# Reading an antibody interface with mosquito odorant-binding protein 10

The target is odorant-binding protein 10 from the mosquito Aedes aegypti. The site studied here is mostly helical, with a few loop residues, and mixes nonpolar side chains with acidic and basic ones.

Target sequence: ADDLSKIPEIKGYELHCIEASGITESSAKKLRNGDDIASPDQSIKCYVQCFFSKLRLMNEKGVVQKDKVLSLLGKLMEEDKAKKLAEKCDLRRTNPCDTAYAMYDCYRQNKAKLL

The binder is an antibody Fv, made of heavy-chain (HC) and light-chain (LC) variable domains.

Starting design: VH: EVQLVESGGGLVQPGGSLRLSCAASGFKLRIFIMNWVRQAPGKGLEWVGEIGPRGEPPTTHYAESVKGRFTISRDDSKNSLYLQMNSLKTEDTAVYYCARRIFYDPDSSDDDEVFGPWGQGTTVTVSS VL: DIVMTQTPLSLSVTPGQPASISCKSSQSLVNILDINELNWVLQKPGQSPQRLIYEASNRDSGVPDRFSGSGSGTDFTLKISRVEAEDVGVYYCMQEYNLTTFGQGTKLEIK

Backbone model:
Amino acid sequence: ADDLSKIPEIKGYELHCIEASGITESSAKKLRNGDDIASPDQSIKCYVQCFFSKLRLMNEKGVVQKDKVLSLLGKLMEEDKAKKLAEKCDLRRTNPCDTAYAMYDCYRQNKAKLL
Amino acid sequence: EVQLVESGGGLVQPGGSLRLSCAASGFKLRIFIMNWVRQAPGKGLEWVGEIGPRGEPPTTHYAESVKGRFTISRDDSKNSLYLQMNSLKTEDTAVYYCARRIFYDPDSSDDDEVFGPWGQGTTVTVSS
Amino acid sequence: DIVMTQTPLSLSVTPGQPASISCKSSQSLVNILDINELNWVLQKPGQSPQRLIYEASNRDSGVPDRFSGSGSGTDFTLKISRVEAEDVGVYYCMQEYNLTTFGQGTKLEIK
């Protein structure tokens, strides 16, 4: 399956979300590579939320778009695996940034690249 | 306000060179994919090429008709885009526009969701 | 290269009547995010091009709601519900799925 890097706008989204969240380019690279981040601060979590918004995985109100998430996963992996991961990683937290990071980390631990 | 202004057009003989400029204001060029588009007299719009966001170097792509002869570059410190045209042919005669590719931003104001002004264009005439 | 085919290439419309322009692409324009990378551009006489519709169906800021875009995949349509004199010009569909390609243009005139 193709990865997100084939979307031409992805680099622009990364650069925009770095500026909007205030994280370093080094932190953004760690997130893109799927490196473990032991104590992610709020800026890192809000970077992830910004990026998920650009991908249409969350809307402007911070609400997760489950149909968009499942559709994207189905293009990156087999349908049965995509359905199971989407259910497993459908995590909710008290705010959109925490929710976004929880989902990202869940997918990362299951070797699914959403960044 | 978001604006693009092309300059540098003129009359040149076949085999000559010109450098076009595109000055951007109201937005930071560095995160956007930018295009050059041309229109020959009485003809439709033709894509010339694109340059990707800031990079070392940024990615570029060209139409087959100009590949090897034209080079797109950007100077993010001057918020400007350039088109170097070499080995010009009479069929390169056109109005040249720069244009910004769509950039989706749902968290911004209404105006920020609508992107990509076109400039006014600059005329290049290649004639003996 | 993705080929964009517009029909008709010319259209003459009585003011107040609807108009419809078809655009077909040689391959699907749906990206991995389920977004159609199809735009509609209008070039009025003596002017620079201006964007009307992006992502197949979203109107650009300031574009009247009599303009609507529809379609997905390879088949797209621009509709003008009631043509006005200011709508004259050449309409282009434009794909941005893989690089950029324009249709041939559709010249709209008032009859």

Binder residues carry HC or LC, and unprefixed residues belong to the target. Numbering runs sequentially along each chain, without an antibody scheme. All structures and binding effects here are computed predictions, not laboratory observations. Each mutant is built from and compared with the template, the best design so far.

## Charged and nonpolar contacts across both chains

The first mutant changes HC arginine 54 to isoleucine and LC glutamate 55 to tyrosine. The arginine lies against Leu15 and forms a salt bridge with Glu25, while the glutamate pairs with Arg56. Predicted binding is far weaker, and the starting design remains the template. No reliable bound arrangement emerges. Lost charge pairing is a plausible cause, though the mutations cannot be judged separately.

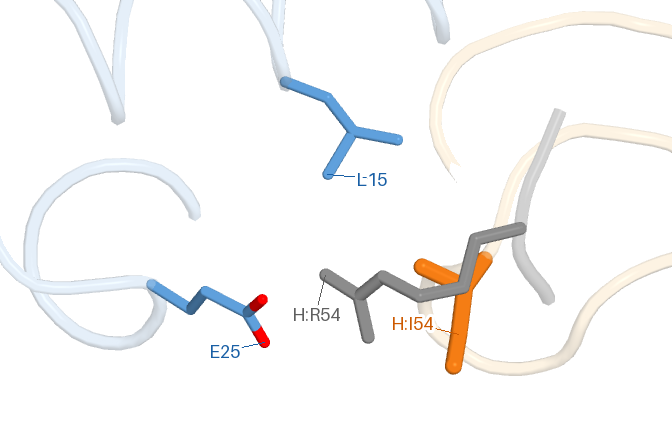
HC arginine 54 to isoleucine near Leu15 and Glu25, with the old side chain gray, the new one orange and target residues blue. Dashes in these pictures mark polar contacts in a single prediction; the text follows the consensus of the predictions, so the two can differ.

Next comes LC asparagine 31 to aspartate, at a position that only grazes Lys75. Predicted binding is essentially unchanged, so the mutation is not kept. The aspartate makes a backbone hydrogen bond with Lys75, and the heavy chain adds contacts with Glu9, His16 and Lys54. Extra contacts need not improve a design.

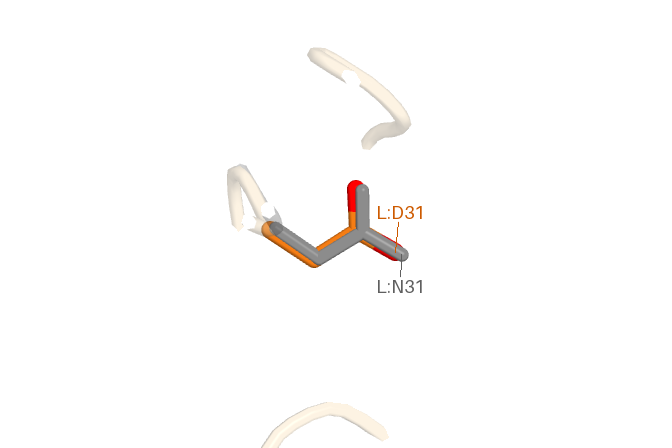
LC asparagine 31 to aspartate, with no target residue close enough to draw.

Changing HC isoleucine 31 to threonine alters a CDR-H1 residue that rests on Leu15. The result is a predicted loss, and the isoleucine stays. Threonine still reaches Leu15, but being smaller and more polar, it probably makes a poorer partner for a leucine.

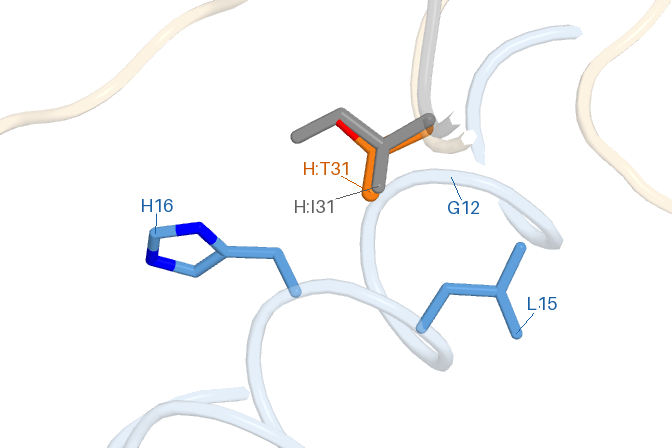
HC isoleucine 31 to threonine beside Gly12, Leu15 and His16.

In CDR-L1, LC isoleucine 32 to leucine replaces a residue that touches Asp2, Ile7, Leu72 and Lys75 and shares a backbone hydrogen bond with Lys75. Predicted binding holds level, and the template stands. Leucine keeps Ile7, Lys75 and the hydrogen bond, trading Asp2 and Leu72 for Ala1. A nonpolar side chain of the same size seems to serve about equally well.

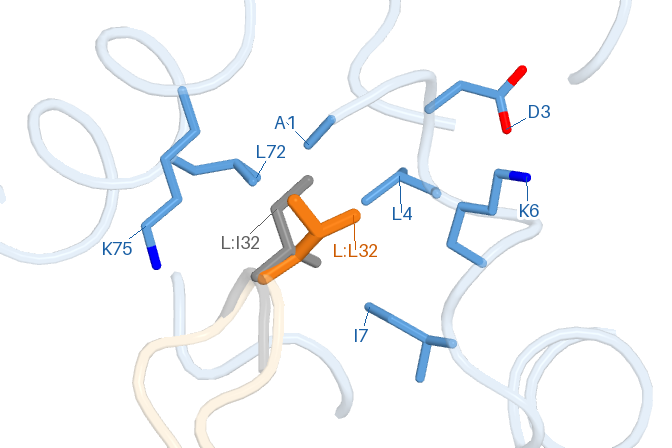
LC isoleucine 32 to leucine among Ala1, Ile7, Leu72, Lys75 and their neighbors.

Another mutant combines HC aspartate 105 to tryptophan with LC glutamate 55 to alanine. These acids form salt bridges with Lys54 and Arg56, respectively. The predicted loss is large, and neither mutation is kept. The binder cannot be placed with confidence, so the cause could be either missing charge or the added bulk.

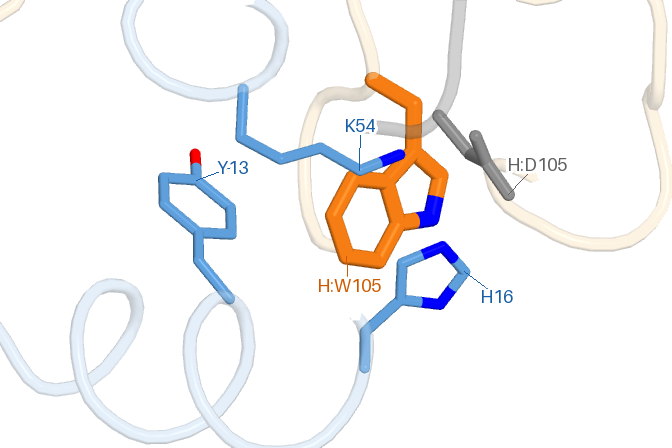
HC aspartate 105 to tryptophan near Tyr13, His16 and Lys54.

In CDR-H3, HC tyrosine 104 to phenylalanine removes the hydroxyl from a residue that lies against Lys54 and Arg56, with a backbone hydrogen bond to Lys54. Predicted binding is about the same, and tyrosine is retained. Phenylalanine preserves these contacts, suggesting that the hydroxyl adds little. Elsewhere, the light chain's hydrogen bonds to Ser71 and Lys75 disappear.

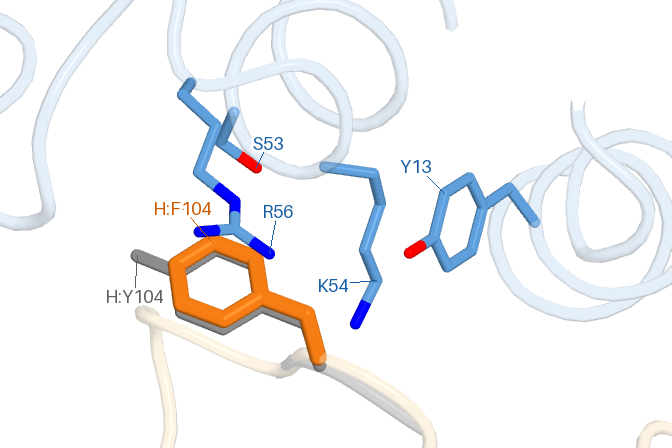
HC tyrosine 104 to phenylalanine with Tyr13, Ser53, Lys54 and Arg56.

## The light chain at Ile7, Leu72 and Arg56

LC isoleucine 32 to serine puts a small polar residue at the position touching Asp2, Ile7, Leu72 and Lys75. Predicted binding is much weaker, so isoleucine remains. The modelled complex is too uncertain to read contacts from. Since leucine is tolerated, the likely problem is too little hydrocarbon to cover Ile7 and Leu72.

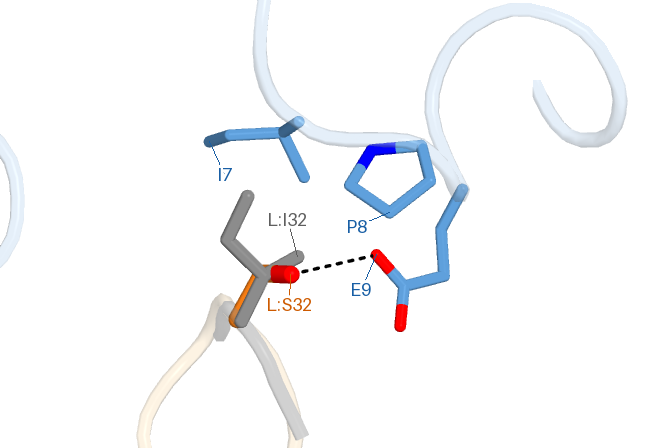
LC isoleucine 32 to serine, with the old binder laid onto the new pose and Ile7, Pro8 and Glu9 drawn.

LC glutamate 55 to methionine changes the salt-bridge partner of Arg56 and nothing else. A large predicted loss follows, leaving the template as it is. Again the binder has no dependable placement. Methionine is similar in length but uncharged, which points to the carboxylate as the important feature. Its removal could also explain both earlier double mutants.

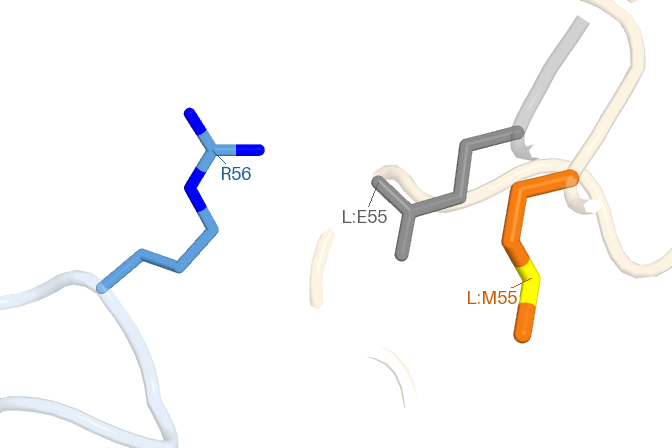
LC glutamate 55 to methionine opposite Arg56.

LC isoleucine 35 to valine shortens another side chain that leans on Arg56. This brings a slight predicted gain, and the mutant becomes the template. Valine only brushes Arg56, while HC Ile33 picks up contact with Glu9. The binder may settle a little differently, but the contacts do not clearly explain the gain.

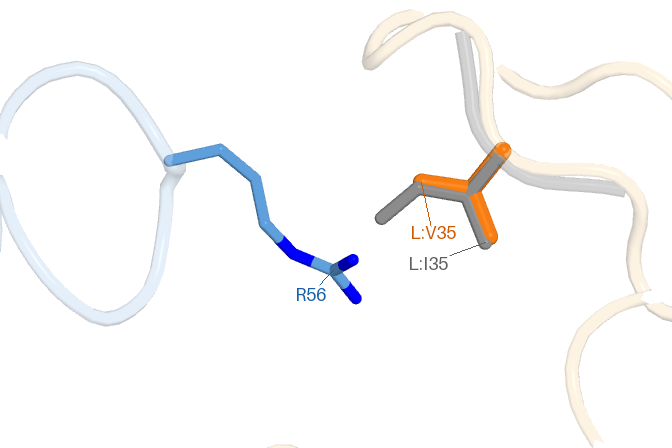
LC isoleucine 35 to valine beside Arg56.

## CDR-H1, CDR-H3 and CDR-L1

HC arginine 30 to tyrosine replaces a residue that forms a salt bridge with Glu19. Predicted binding is stronger, and the tyrosine is carried forward. Its ring settles on Leu15, and HC Ile31 gains contact with Gly12 and His16. Covering this helix face is apparently worth more than the charge pair, so each salt bridge needs judging in its own setting.

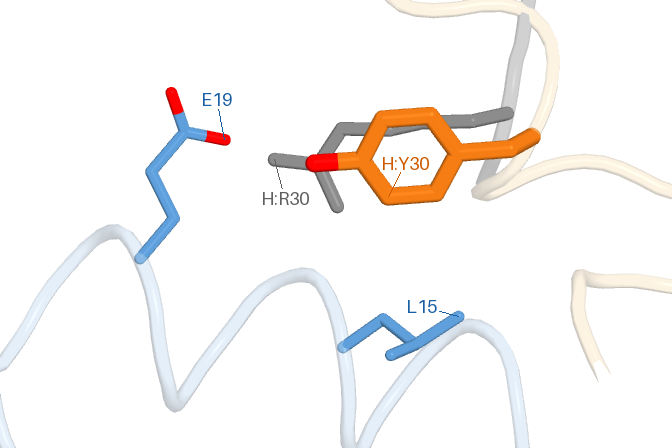
HC arginine 30 to tyrosine near Leu15 and Glu19.

The next mutant pairs HC tyrosine 30 to leucine with HC tyrosine 104 to glutamine. The former ring covers Leu15, and the latter meets Lys54 and Arg56. Predicted binding is weaker, so both tyrosines stay. Leucine scarcely reaches Leu15, and glutamine switches to a hydrogen bond with Glu9 and a backbone hydrogen bond with Tyr13. Neighboring CDR-H3 residues find Ser53, Arg56 and Glu60, suggesting a shifted loop. Losing either ring could be responsible.

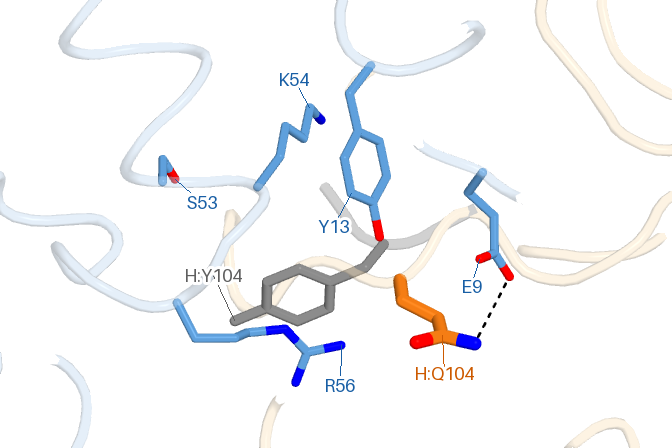
HC tyrosine 104 to glutamine with Glu9, Tyr13, Ser53, Lys54 and Arg56.

LC isoleucine 32 to tyrosine introduces a ring where the template touches Ile7, Leu72 and Lys75. The outcome is a predicted loss, and the mutation is dropped. Tyrosine keeps those partners and adds Lys6, but LC Leu33 loses Leu72 and gains Arg56. The ring may displace its neighbor. Taken with leucine and serine, this suggests a preference for a medium-sized aliphatic side chain.

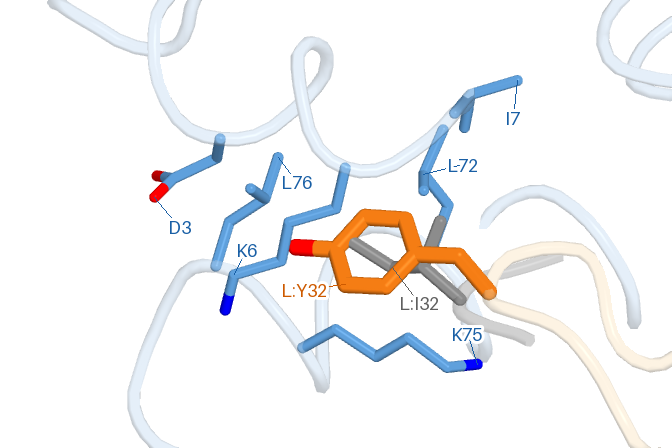
LC isoleucine 32 to tyrosine among Asp3, Lys6, Ile7, Leu72, Lys75 and Leu76.

## Around Glu9 and Lys54

HC aspartate 105 to alanine now comes with LC lysine in place of an acid: LC glutamate 37 to lysine. The aspartate pairs with Lys54, whereas the glutamate sits near Glu9, another negative charge. Together they yield a predicted gain, and both enter the template. LC Lys37 forms a salt bridge with Glu9, and the alanine hardly meets Lys54. HC Tyr30 also gains a hydrogen bond to Glu19. Turning repulsion into attraction is an appealing explanation, but neither mutation is tested alone.

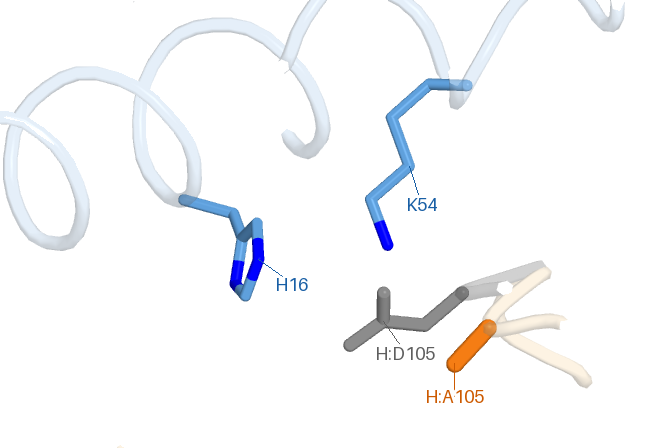
HC aspartate 105 to alanine near His16 and Lys54.

HC tyrosine 30 to leucine returns, this time with HC tyrosine 104 to tryptophan. The first tyrosine engages Leu15 and Glu19, the second Lys54 and Arg56. Predicted binding weakens, and the template is unchanged. Leucine keeps Leu15 but cannot hydrogen-bond to Glu19 through its side chain. Tryptophan lies against His16 and Lys54, giving up Arg56 and the backbone bond to Lys54. Both mutants containing HC Leu30 also alter HC Tyr104, so the cost cannot be assigned to either position.

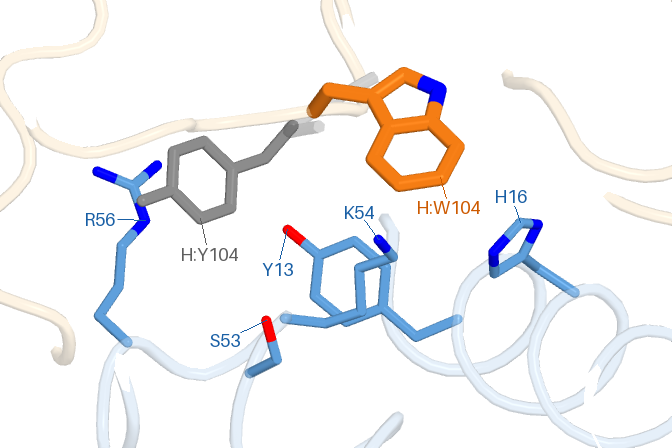
HC tyrosine 104 to tryptophan with Tyr13, His16, Ser53, Lys54 and Arg56.

## The Pro8 to Glu19 stretch and Arg56

HC proline 53 to tryptophan is combined with LC glutamate 55 to glutamine. The proline nestles against Lys11 and Gly12, and the glutamate pairs with Arg56. Predicted binding is far weaker, and both mutations are discarded. Tryptophan extends its reach to Glu9 and Leu15, but HC Ile33 loses Pro8 and Glu9, and the glutamine finds no lasting partner. The result fits the other replacements of LC Glu55, although crowding by tryptophan may contribute.

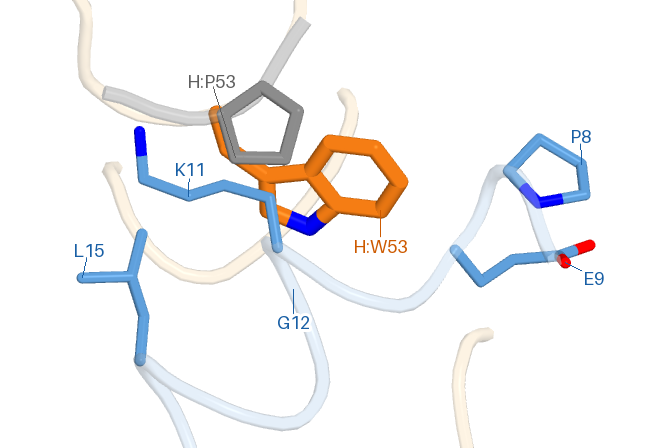
HC proline 53 to tryptophan with Pro8, Glu9, Lys11, Gly12 and Leu15.

In CDR-H1, HC lysine 28 to histidine accompanies HC isoleucine 33 to threonine. The lysine forms a salt bridge with Glu19, and the isoleucine rests on Pro8 and Glu9. There is a slight predicted loss, so neither is adopted. Histidine hydrogen-bonds to Glu19 while HC Tyr30 stops doing so, and threonine only skims Pro8. Either the lost charge pair or the reduced nonpolar contact could account for the difference.

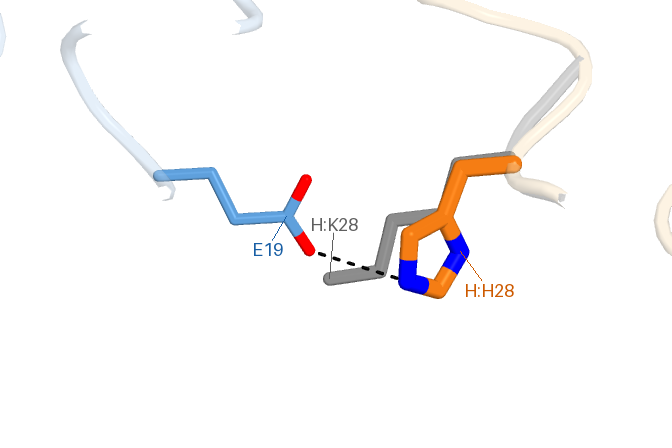
HC lysine 28 to histidine beside Glu19.

## The whole interface

The best design overall carries four mutations: LC isoleucine 35 to valine, HC arginine 30 to tyrosine, HC aspartate 105 to alanine and LC glutamate 37 to lysine. Its predicted binding is far stronger than the starting design's, and its interface is modelled with confidence.

Final design: VH: EVQLVESGGGLVQPGGSLRLSCAASGFKLYIFIMNWVRQAPGKGLEWVGEIGPRGEPPTTHYAESVKGRFTISRDDSKNSLYLQMNSLKTEDTAVYYCARRIFYAPDSSDDDEVFGPWGQGTTVTVSS VL: DIVMTQTPLSLSVTPGQPASISCKSSQSLVNILDVNKLNWVLQKPGQSPQRLIYEASNRDSGVPDRFSGSGSGTDFTLKISRVEAEDVGVYYCMQEYNLTTFGQGTKLEIK

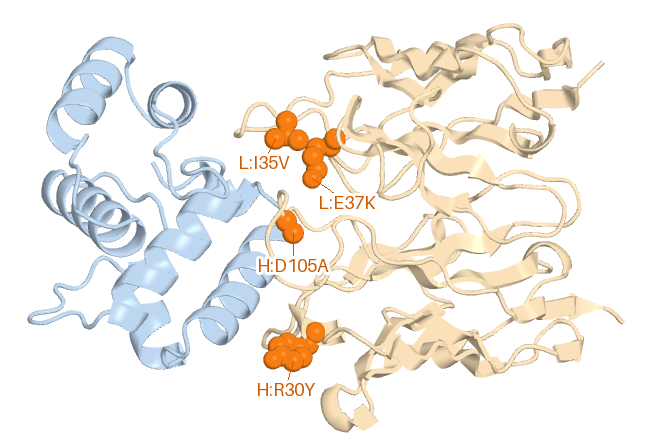
The final complex, with the target pale blue, the binder pale orange and side chains that differ from the start as orange spheres.

On the light chain, the predictions most clearly favor LC Glu55 opposite Arg56, and isoleucine or leucine at LC position 32 against Ile7. LC Leu33 extends the nonpolar contact to Leu55 and Leu72, and LC Asp34 engages Ser71 and Lys75, though neither is varied. Valine is slightly preferred at LC position 35. A lysine facing Glu9 at LC position 37 is favored in combination with HC Ala105.

On the heavy chain, they favor HC Tyr30 and the nonpolar HC Ile31 over the helix bearing Gly12, Leu15 and His16, and tyrosine or phenylalanine at HC position 104 against Lys54 and Arg56. HC Arg101 pairs with Glu9 and HC Phe103 spans Gly12, Tyr13, His16 and Lys54, but their importance is untested.

The predictions argue against neutralizing LC Glu55, placing a small polar or bulky aromatic residue at LC position 32, and putting threonine at HC position 31. They also disfavor replacing both HC Tyr30 and HC Tyr104, at least with the side chains tried here.